The target was a pyocin S6 family toxin immunity protein from Pseudomonas.

Target sequence: MSEDDNKAGSPTLQRRNERDQQNLMFLCIAGFFPDGHENEFVQFELDVAPEFNQAVLDLIGWSSLEDGVRHGVVELTATQVRQIENVLGKPIPSDLDIYISVFA

Starting nanobody (VHH), numbered sequentially along the chain: EVQLLESGGGEVQPGGSLRLSCAASGFSSENSVMSWYRQAPGKQREWVSTIITPDIIAYAESVKGRFTISRDNAKNTLYLQMSSLRAEDTAVYYCAAFVRDEEGRVIGYYWGQGTLVTVKP

However plausible they may seem, all structures and binding effects described here were computed, not measured.

The first design made the edits V33L/I52V/F98L/R105H in the starting nanobody. V33 in CDR1 had rested against target F103, and I52 in CDR2 against target V69, V102 and A104. In CDR3, F98 had covered target A30, F32, V73, S101 and F103, while R105 only grazed target E45. The binder bearing these edits was predicted to outperform the starting nanobody and became the best design so far.

L33 reached target V73 as well as F103, V52 lay against target F103, and L98 kept target F32, V73 and F103. H105 still only grazed target E45, and binder I107 gained contact with target F41. The reshaped aliphatic side chains may have fitted the target's hydrophobic V73 and F103 better, though no single edit could be credited.

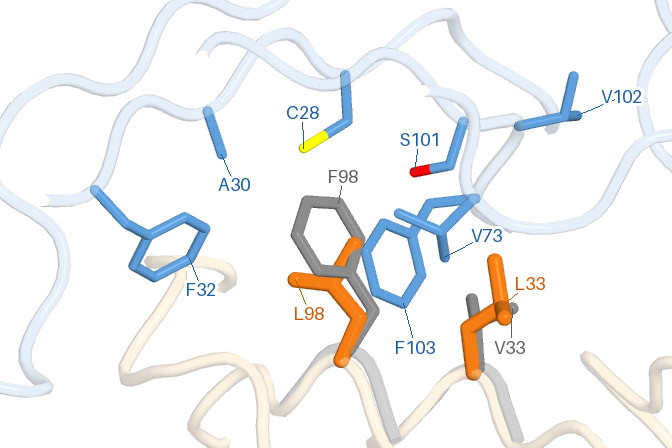
Binder edits F98L and V33L, with old side chains in gray, new ones in orange, and target residues including F32, V73 and F103 in blue. Each close-up shows one of several predicted models, with close polar atoms joined by dashes; only those that persist from model to model count as bonds in the text.

The next design introduced G104D/Y109P in CDR3. G104 had brushed target E45, and Y109 had lain against target F32, V73 and Y99. Predicted affinity diminished sharply versus the best design so far, and the edits were dropped. No reliable bound arrangement emerged. Proline removes the aromatic ring and a backbone NH, while replacing glycine restricts how a loop can turn, so either edit could have disrupted CDR3.

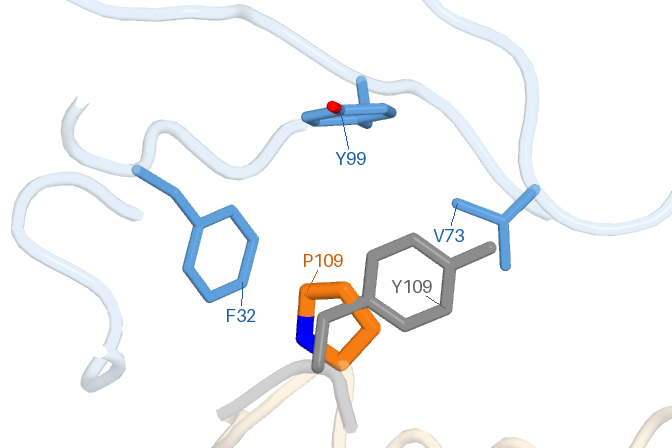
Binder edit Y109P with target F32, V73 and Y99.

R100D/G108N also changed CDR3. In the best design so far, R100 touched target F26 and F103 and formed a salt bridge with target D47, while G108 skimmed target F32, E40 and V42. With these edits, the binder was predicted to hold the target far less firmly, and neither was kept. The complex could not be modelled with confidence. Aspartate may have been repelled by target D47, or asparagine may have been crowded where glycine had fitted.

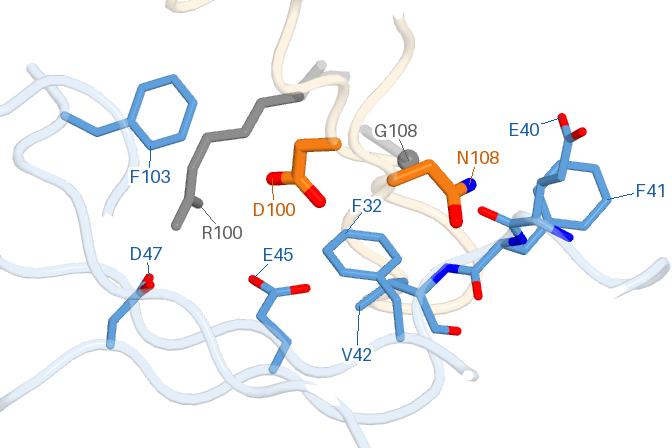
Binder edits R100D/G108N laid onto the earlier design's pose, with target residues including F32, E40, V42, D47 and F103.

S32R/I107L paired a CDR1 edit with one in CDR3. S32 had made only glancing contact with target F103. I107 had leaned on target F41 and shared a backbone-to-backbone hydrogen bond with target V42. The computed binding verdict was much worse, so the pair was set aside. The binder's placement was too uncertain to read contacts from. A long, charged arginine may have suited the edge of the hydrophobic patch poorly, or leucine may have supported an extended backbone less well than β-branched isoleucine.

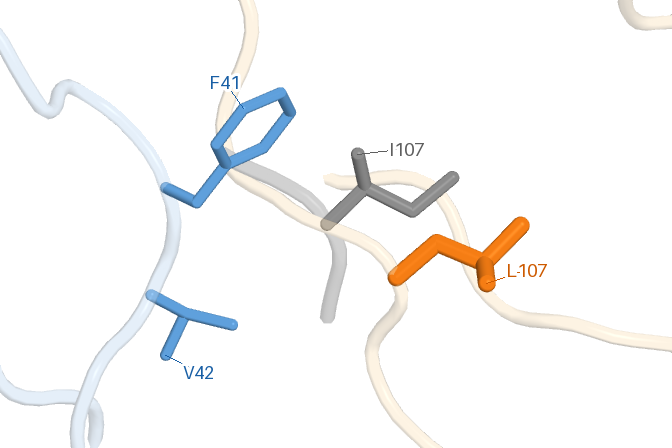
Binder edit I107L with target F41 and V42.

L33A changed only the CDR1 leucine that sat against target V73 and F103. The binder's predicted hold on the target loosened greatly, and leucine stayed. No dependable pose was found, but the loss could be assigned to this position. Alanine's methyl group was probably too short to cover the nonpolar surface that leucine had buried.

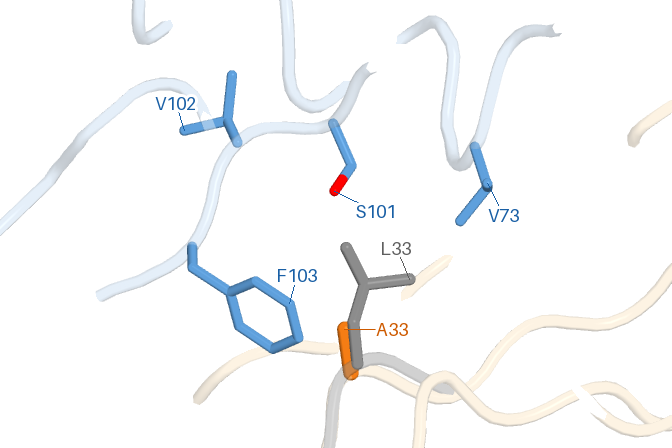
Binder edit L33A laid onto the earlier design's pose, with target V73, S101, V102 and F103.

L33I put an isomer in place of the same leucine, beside target V73 and F103. Predicted affinity was compromised, and the edit was not carried forward. I33 touched target F103 but no longer V73, and binder I107 lost its packing against target F41. Since the two side chains are equal in size, shape appeared to matter: leucine branches farther from the backbone, which may have let it span both target residues.

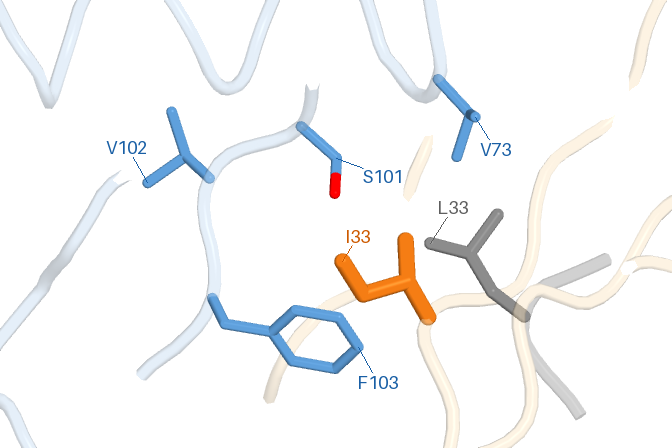
Binder edit L33I with target V73, S101, V102 and F103.

S32T/I107T returned to the serine at the edge of target F103 and the isoleucine that met target F41 and V42. The binder bearing S32T/I107T was predicted to underperform the best design so far and was discarded. T32 remained marginal to the interface. T107 kept the backbone hydrogen bond to target V42 but lost the contact with target F41. The smaller, more polar side chain at 107 was the likelier cause, although it was not tested alone.

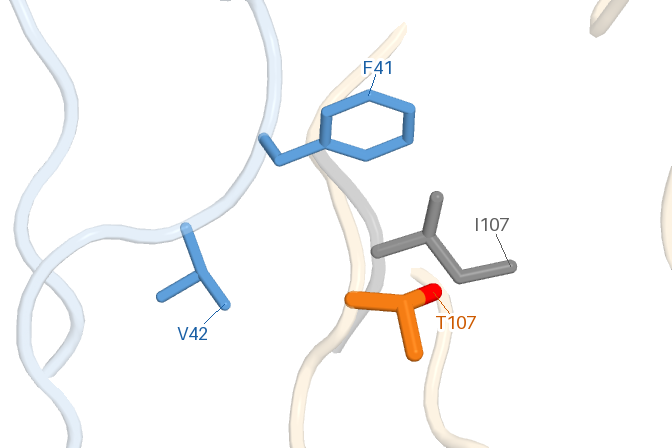
Binder edit I107T with target F41 and V42.

L33Q/R100W replaced the leucine lying on target V73 and F103 and the arginine engaging target F26, F103 and D47. Computed affinity fell far below that of the best design so far, and both edits were dropped. The binder could not be placed reliably. Glutamine would have brought a polar amide onto a nonpolar surface, and tryptophan's rigid rings may not have fitted where a flexible chain had been.

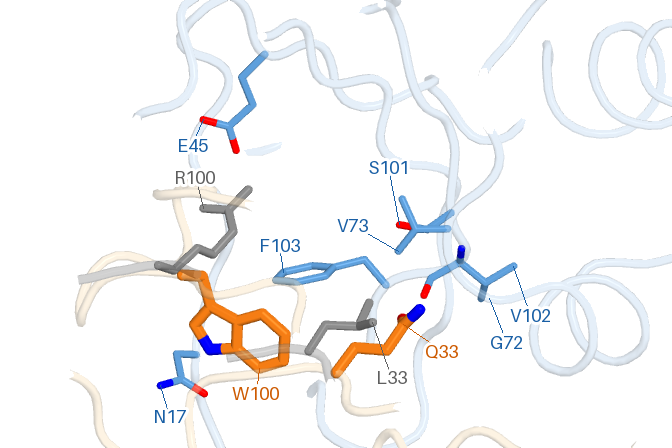
Binder edits L33Q/R100W with target residues including E45, V73 and F103.

R100K exchanged that arginine alone, with its packing on target F26 and F103 and its salt bridge to target D47, for lysine. With R100K, the binder was predicted to hold the target more firmly, and it became the best design so far.

K100 retained only the contact with target F103, and binder framework residue Y37 lost its hydrogen bond to the backbone of target V73. These contacts did not explain the gain. They did suggest that the salt bridge was dispensable, at least while the side chain stayed flexible and positive.

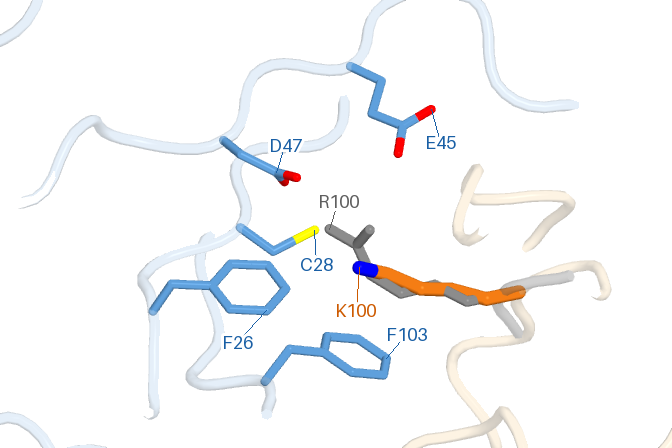
Binder edit R100K with target F26, C28, E45, D47 and F103.

I56V/V99A shortened two side chains. I56 in CDR2 had rested on target M25 and V69, while V99 in CDR3 had no consistent contact with the target. Modelled binding improved, and both edits were carried forward. V56 kept the same partners, and A99 remained out of contact. Elsewhere, binder T53 now met target A104, and binder V106 met target F32. One or both edits may have let the loops settle a little closer to the target.

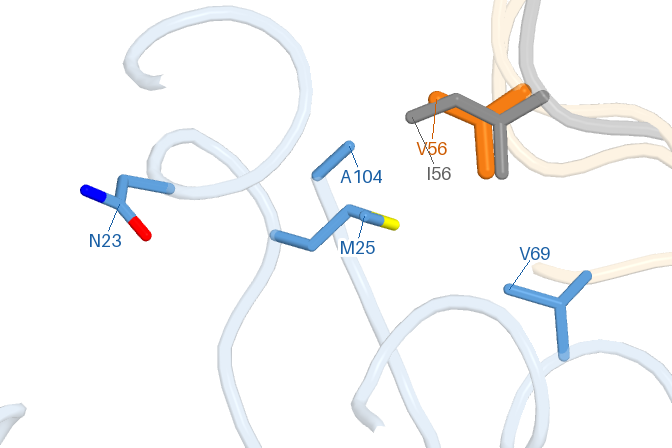
Binder edit I56V with target N23, M25, V69 and A104.

D55L replaced a CDR2 aspartate that had made no lasting contact with the target. The binder's predicted hold was essentially unchanged, and aspartate was retained. L55 did reach target Q21, but leucine against a polar side chain at the rim probably buried too little nonpolar surface to matter.

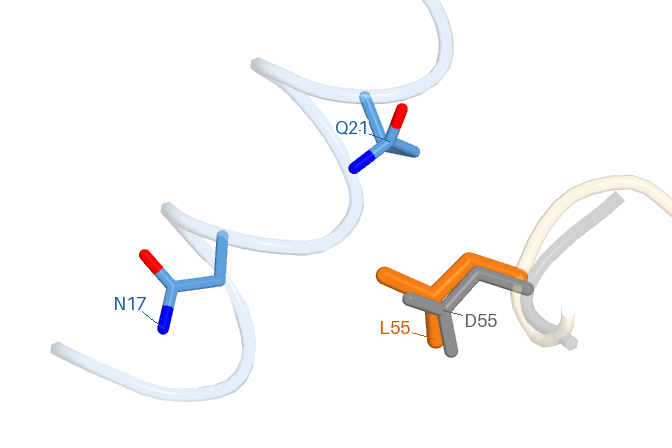
Binder edit D55L with target N17 and Q21.

N31I/L98I/I107V/Y110F combined one CDR1 edit with three in CDR3. L98 had nestled against target F32, V73 and F103, and I107 had engaged target F41 and V42. N31 had only brushed target F103, as Y110 had target E40 and F41. Predicted affinity was severely compromised, and the set was rejected.

No trustworthy pose was available to separate the effects. Moving the branch point at 98 could have spoiled the central packing, and valine at 107 could have fallen short of target F41.

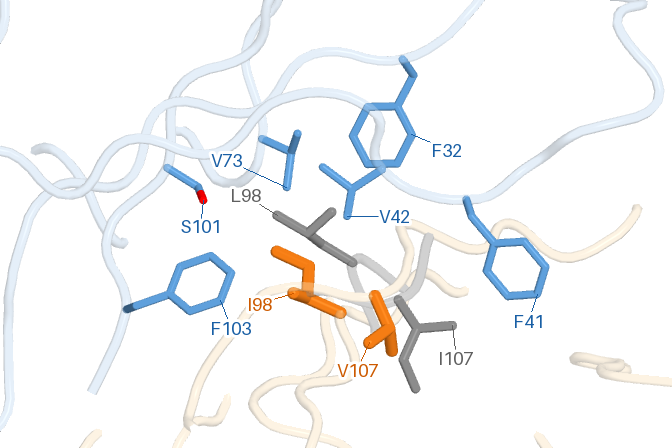
Binder edits L98I and I107V with target residues including F32, F41, V42, V73 and F103.

A58L enlarged a CDR2 alanine that had sat against target V69 and R70. The binder bearing A58L was predicted to underperform the best design so far by a wide margin, so alanine stayed.

L58 touched target E66 and V69 but not R70. Binder L33 also lost target V73, binder T53 lost target A104, and binder V56 lost target V69. Such scattered losses from one edit suggested that leucine acted as a wedge, shifting the binder where alanine had allowed a close approach.

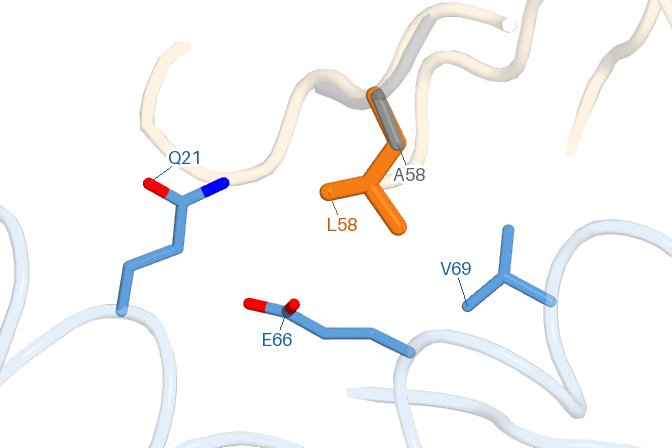
Binder edit A58L, with the old binder laid onto the new pose, beside target Q21, E66 and V69.

N31Y/E102S changed the CDR1 asparagine that grazed target F103 and a CDR3 glutamate with no regular target partner. Predicted affinity improved over the best design so far, and both edits were adopted. Y31 still only grazed target F103, and S102 stayed out of contact, but binder framework residue E61 gained a salt bridge with target R70. The edited residues' own contacts did not account for the result. Removing a negative charge may have helped a loop that bound near acidic target residues such as E45.

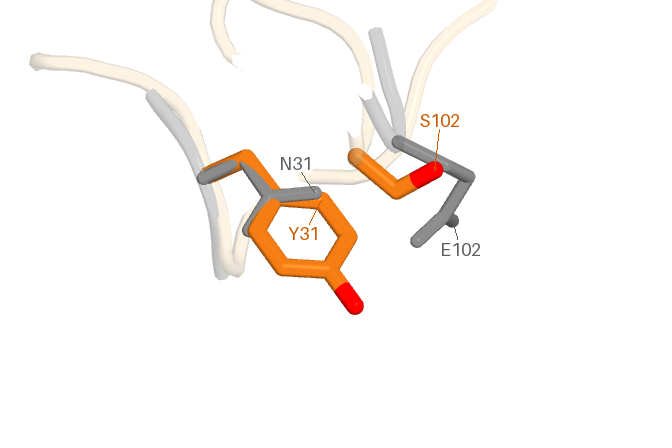
Binder edits N31Y/E102S, with no target residue close enough to be drawn.

Y31L/V56I/I107Y/Y109L involved all three CDRs. Y31 had skimmed target F103, and V56 had lain on target M25 and V69. I107 had engaged target F41 and V42, and Y109 had covered target F32, V73 and Y99. With these edits, the binder was expected to hold the target much less firmly, and none was kept.

Each new residue kept its predecessor's partners, and binder K100 gained a hydrogen bond to the backbone of target A104. However, binder V106 lost its packing on target A30, V42 and E45 and met target F103 instead. Redistributing bulk between positions 107 and 109 may have displaced this neighbouring valine, though the other edits could also have contributed.

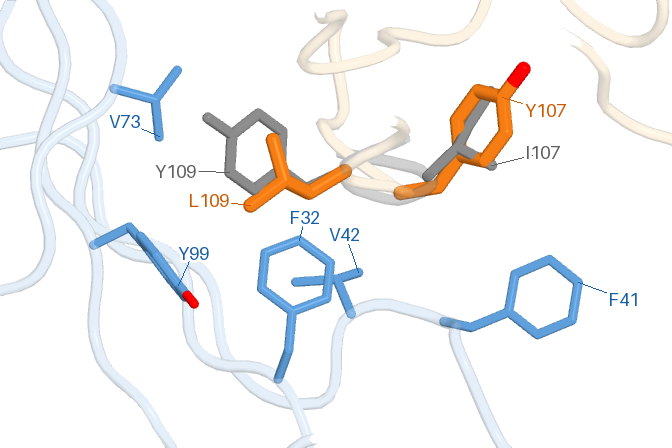
Binder edits Y109L and I107Y with target F32, F41, V42, V73 and Y99.

K100R/H105R restored two CDR3 arginines of the starting nanobody. K100 had rested on target F103, and H105 by then formed a hydrogen bond with target E45. Modelled binding worsened greatly, so lysine and histidine remained.

R100 still touched target F103 but made no salt bridge to target D47, and R105 only brushed target E45. Binder L98 lost target F103, and binder V106 lost target A30. The bulkier arginines probably disturbed the seating of the loop, and positive charge near the target's acidic residues seemed insufficient to compensate.

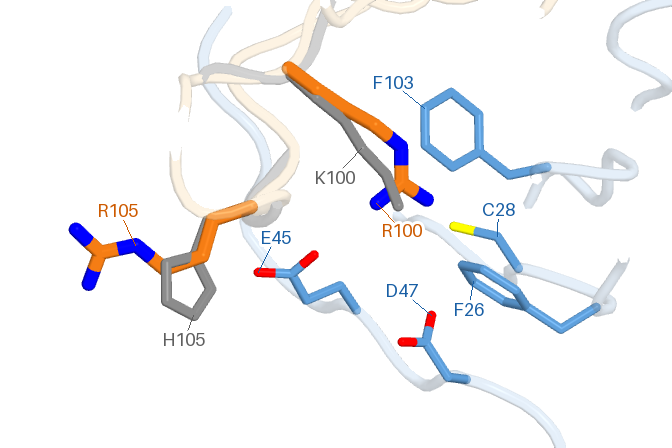
Binder edits K100R/H105R, with the old binder laid onto the new pose, beside target F26, C28, E45, D47 and F103.

The best design overall carried N31Y/V33L/I52V/I56V/F98L/V99A/R100K/E102S/R105H. It was predicted to bind far better than the starting nanobody, and its interface was modelled with confidence.

Final sequence: EVQLLESGGGEVQPGGSLRLSCAASGFSSEYSLMSWYRQAPGKQREWVSTIVTPDVIAYAESVKGRFTISRDNAKNTLYLQMSSLRAEDTAVYYCAALAKDSEGHVIGYYWGQGTLVTVKP

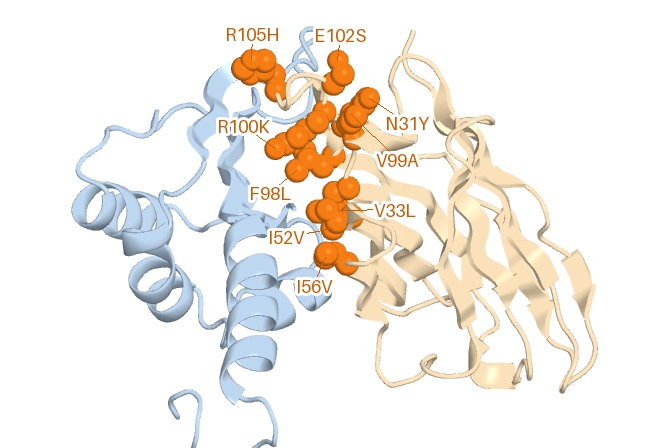
The whole final complex, with the target in pale blue, the binder in pale orange, and side chains that differ from the start as orange spheres.

Taken together, the predictions favored closely fitted nonpolar side chains over target F32, V73 and F103, supplied by binder L33, L98 and Y109 and flanked by binder V52 and K100. The clearest evidence came from single edits: position 33 preferred leucine to isoleucine or alanine, and position 100 preferred lysine to arginine. Along CDR3, the favored arrangement had H105 hydrogen bonding to target E45, a compact V106 among target A30, F32, V42 and E45, and a hydrophobic I107 on target F41 with its backbone paired to target V42. On the CDR2 side, it had modestly sized residues, with binder V56 on target M25 and V69 and binder A58 against target V69 and R70. Framework residues W47 and E61 gave target R70 a packing surface and an opposite charge.

The predictions argued against added bulk at binder position 58 and against a short or β-branched residue at 33. Designs carrying glutamine at 33, aspartate or tryptophan at 100, a restored arginine at 105, or replacements for I107 or Y109 also fared worse, although those edits always came with others. An extra hydrophobic contact from position 55 at the rim brought no predicted benefit.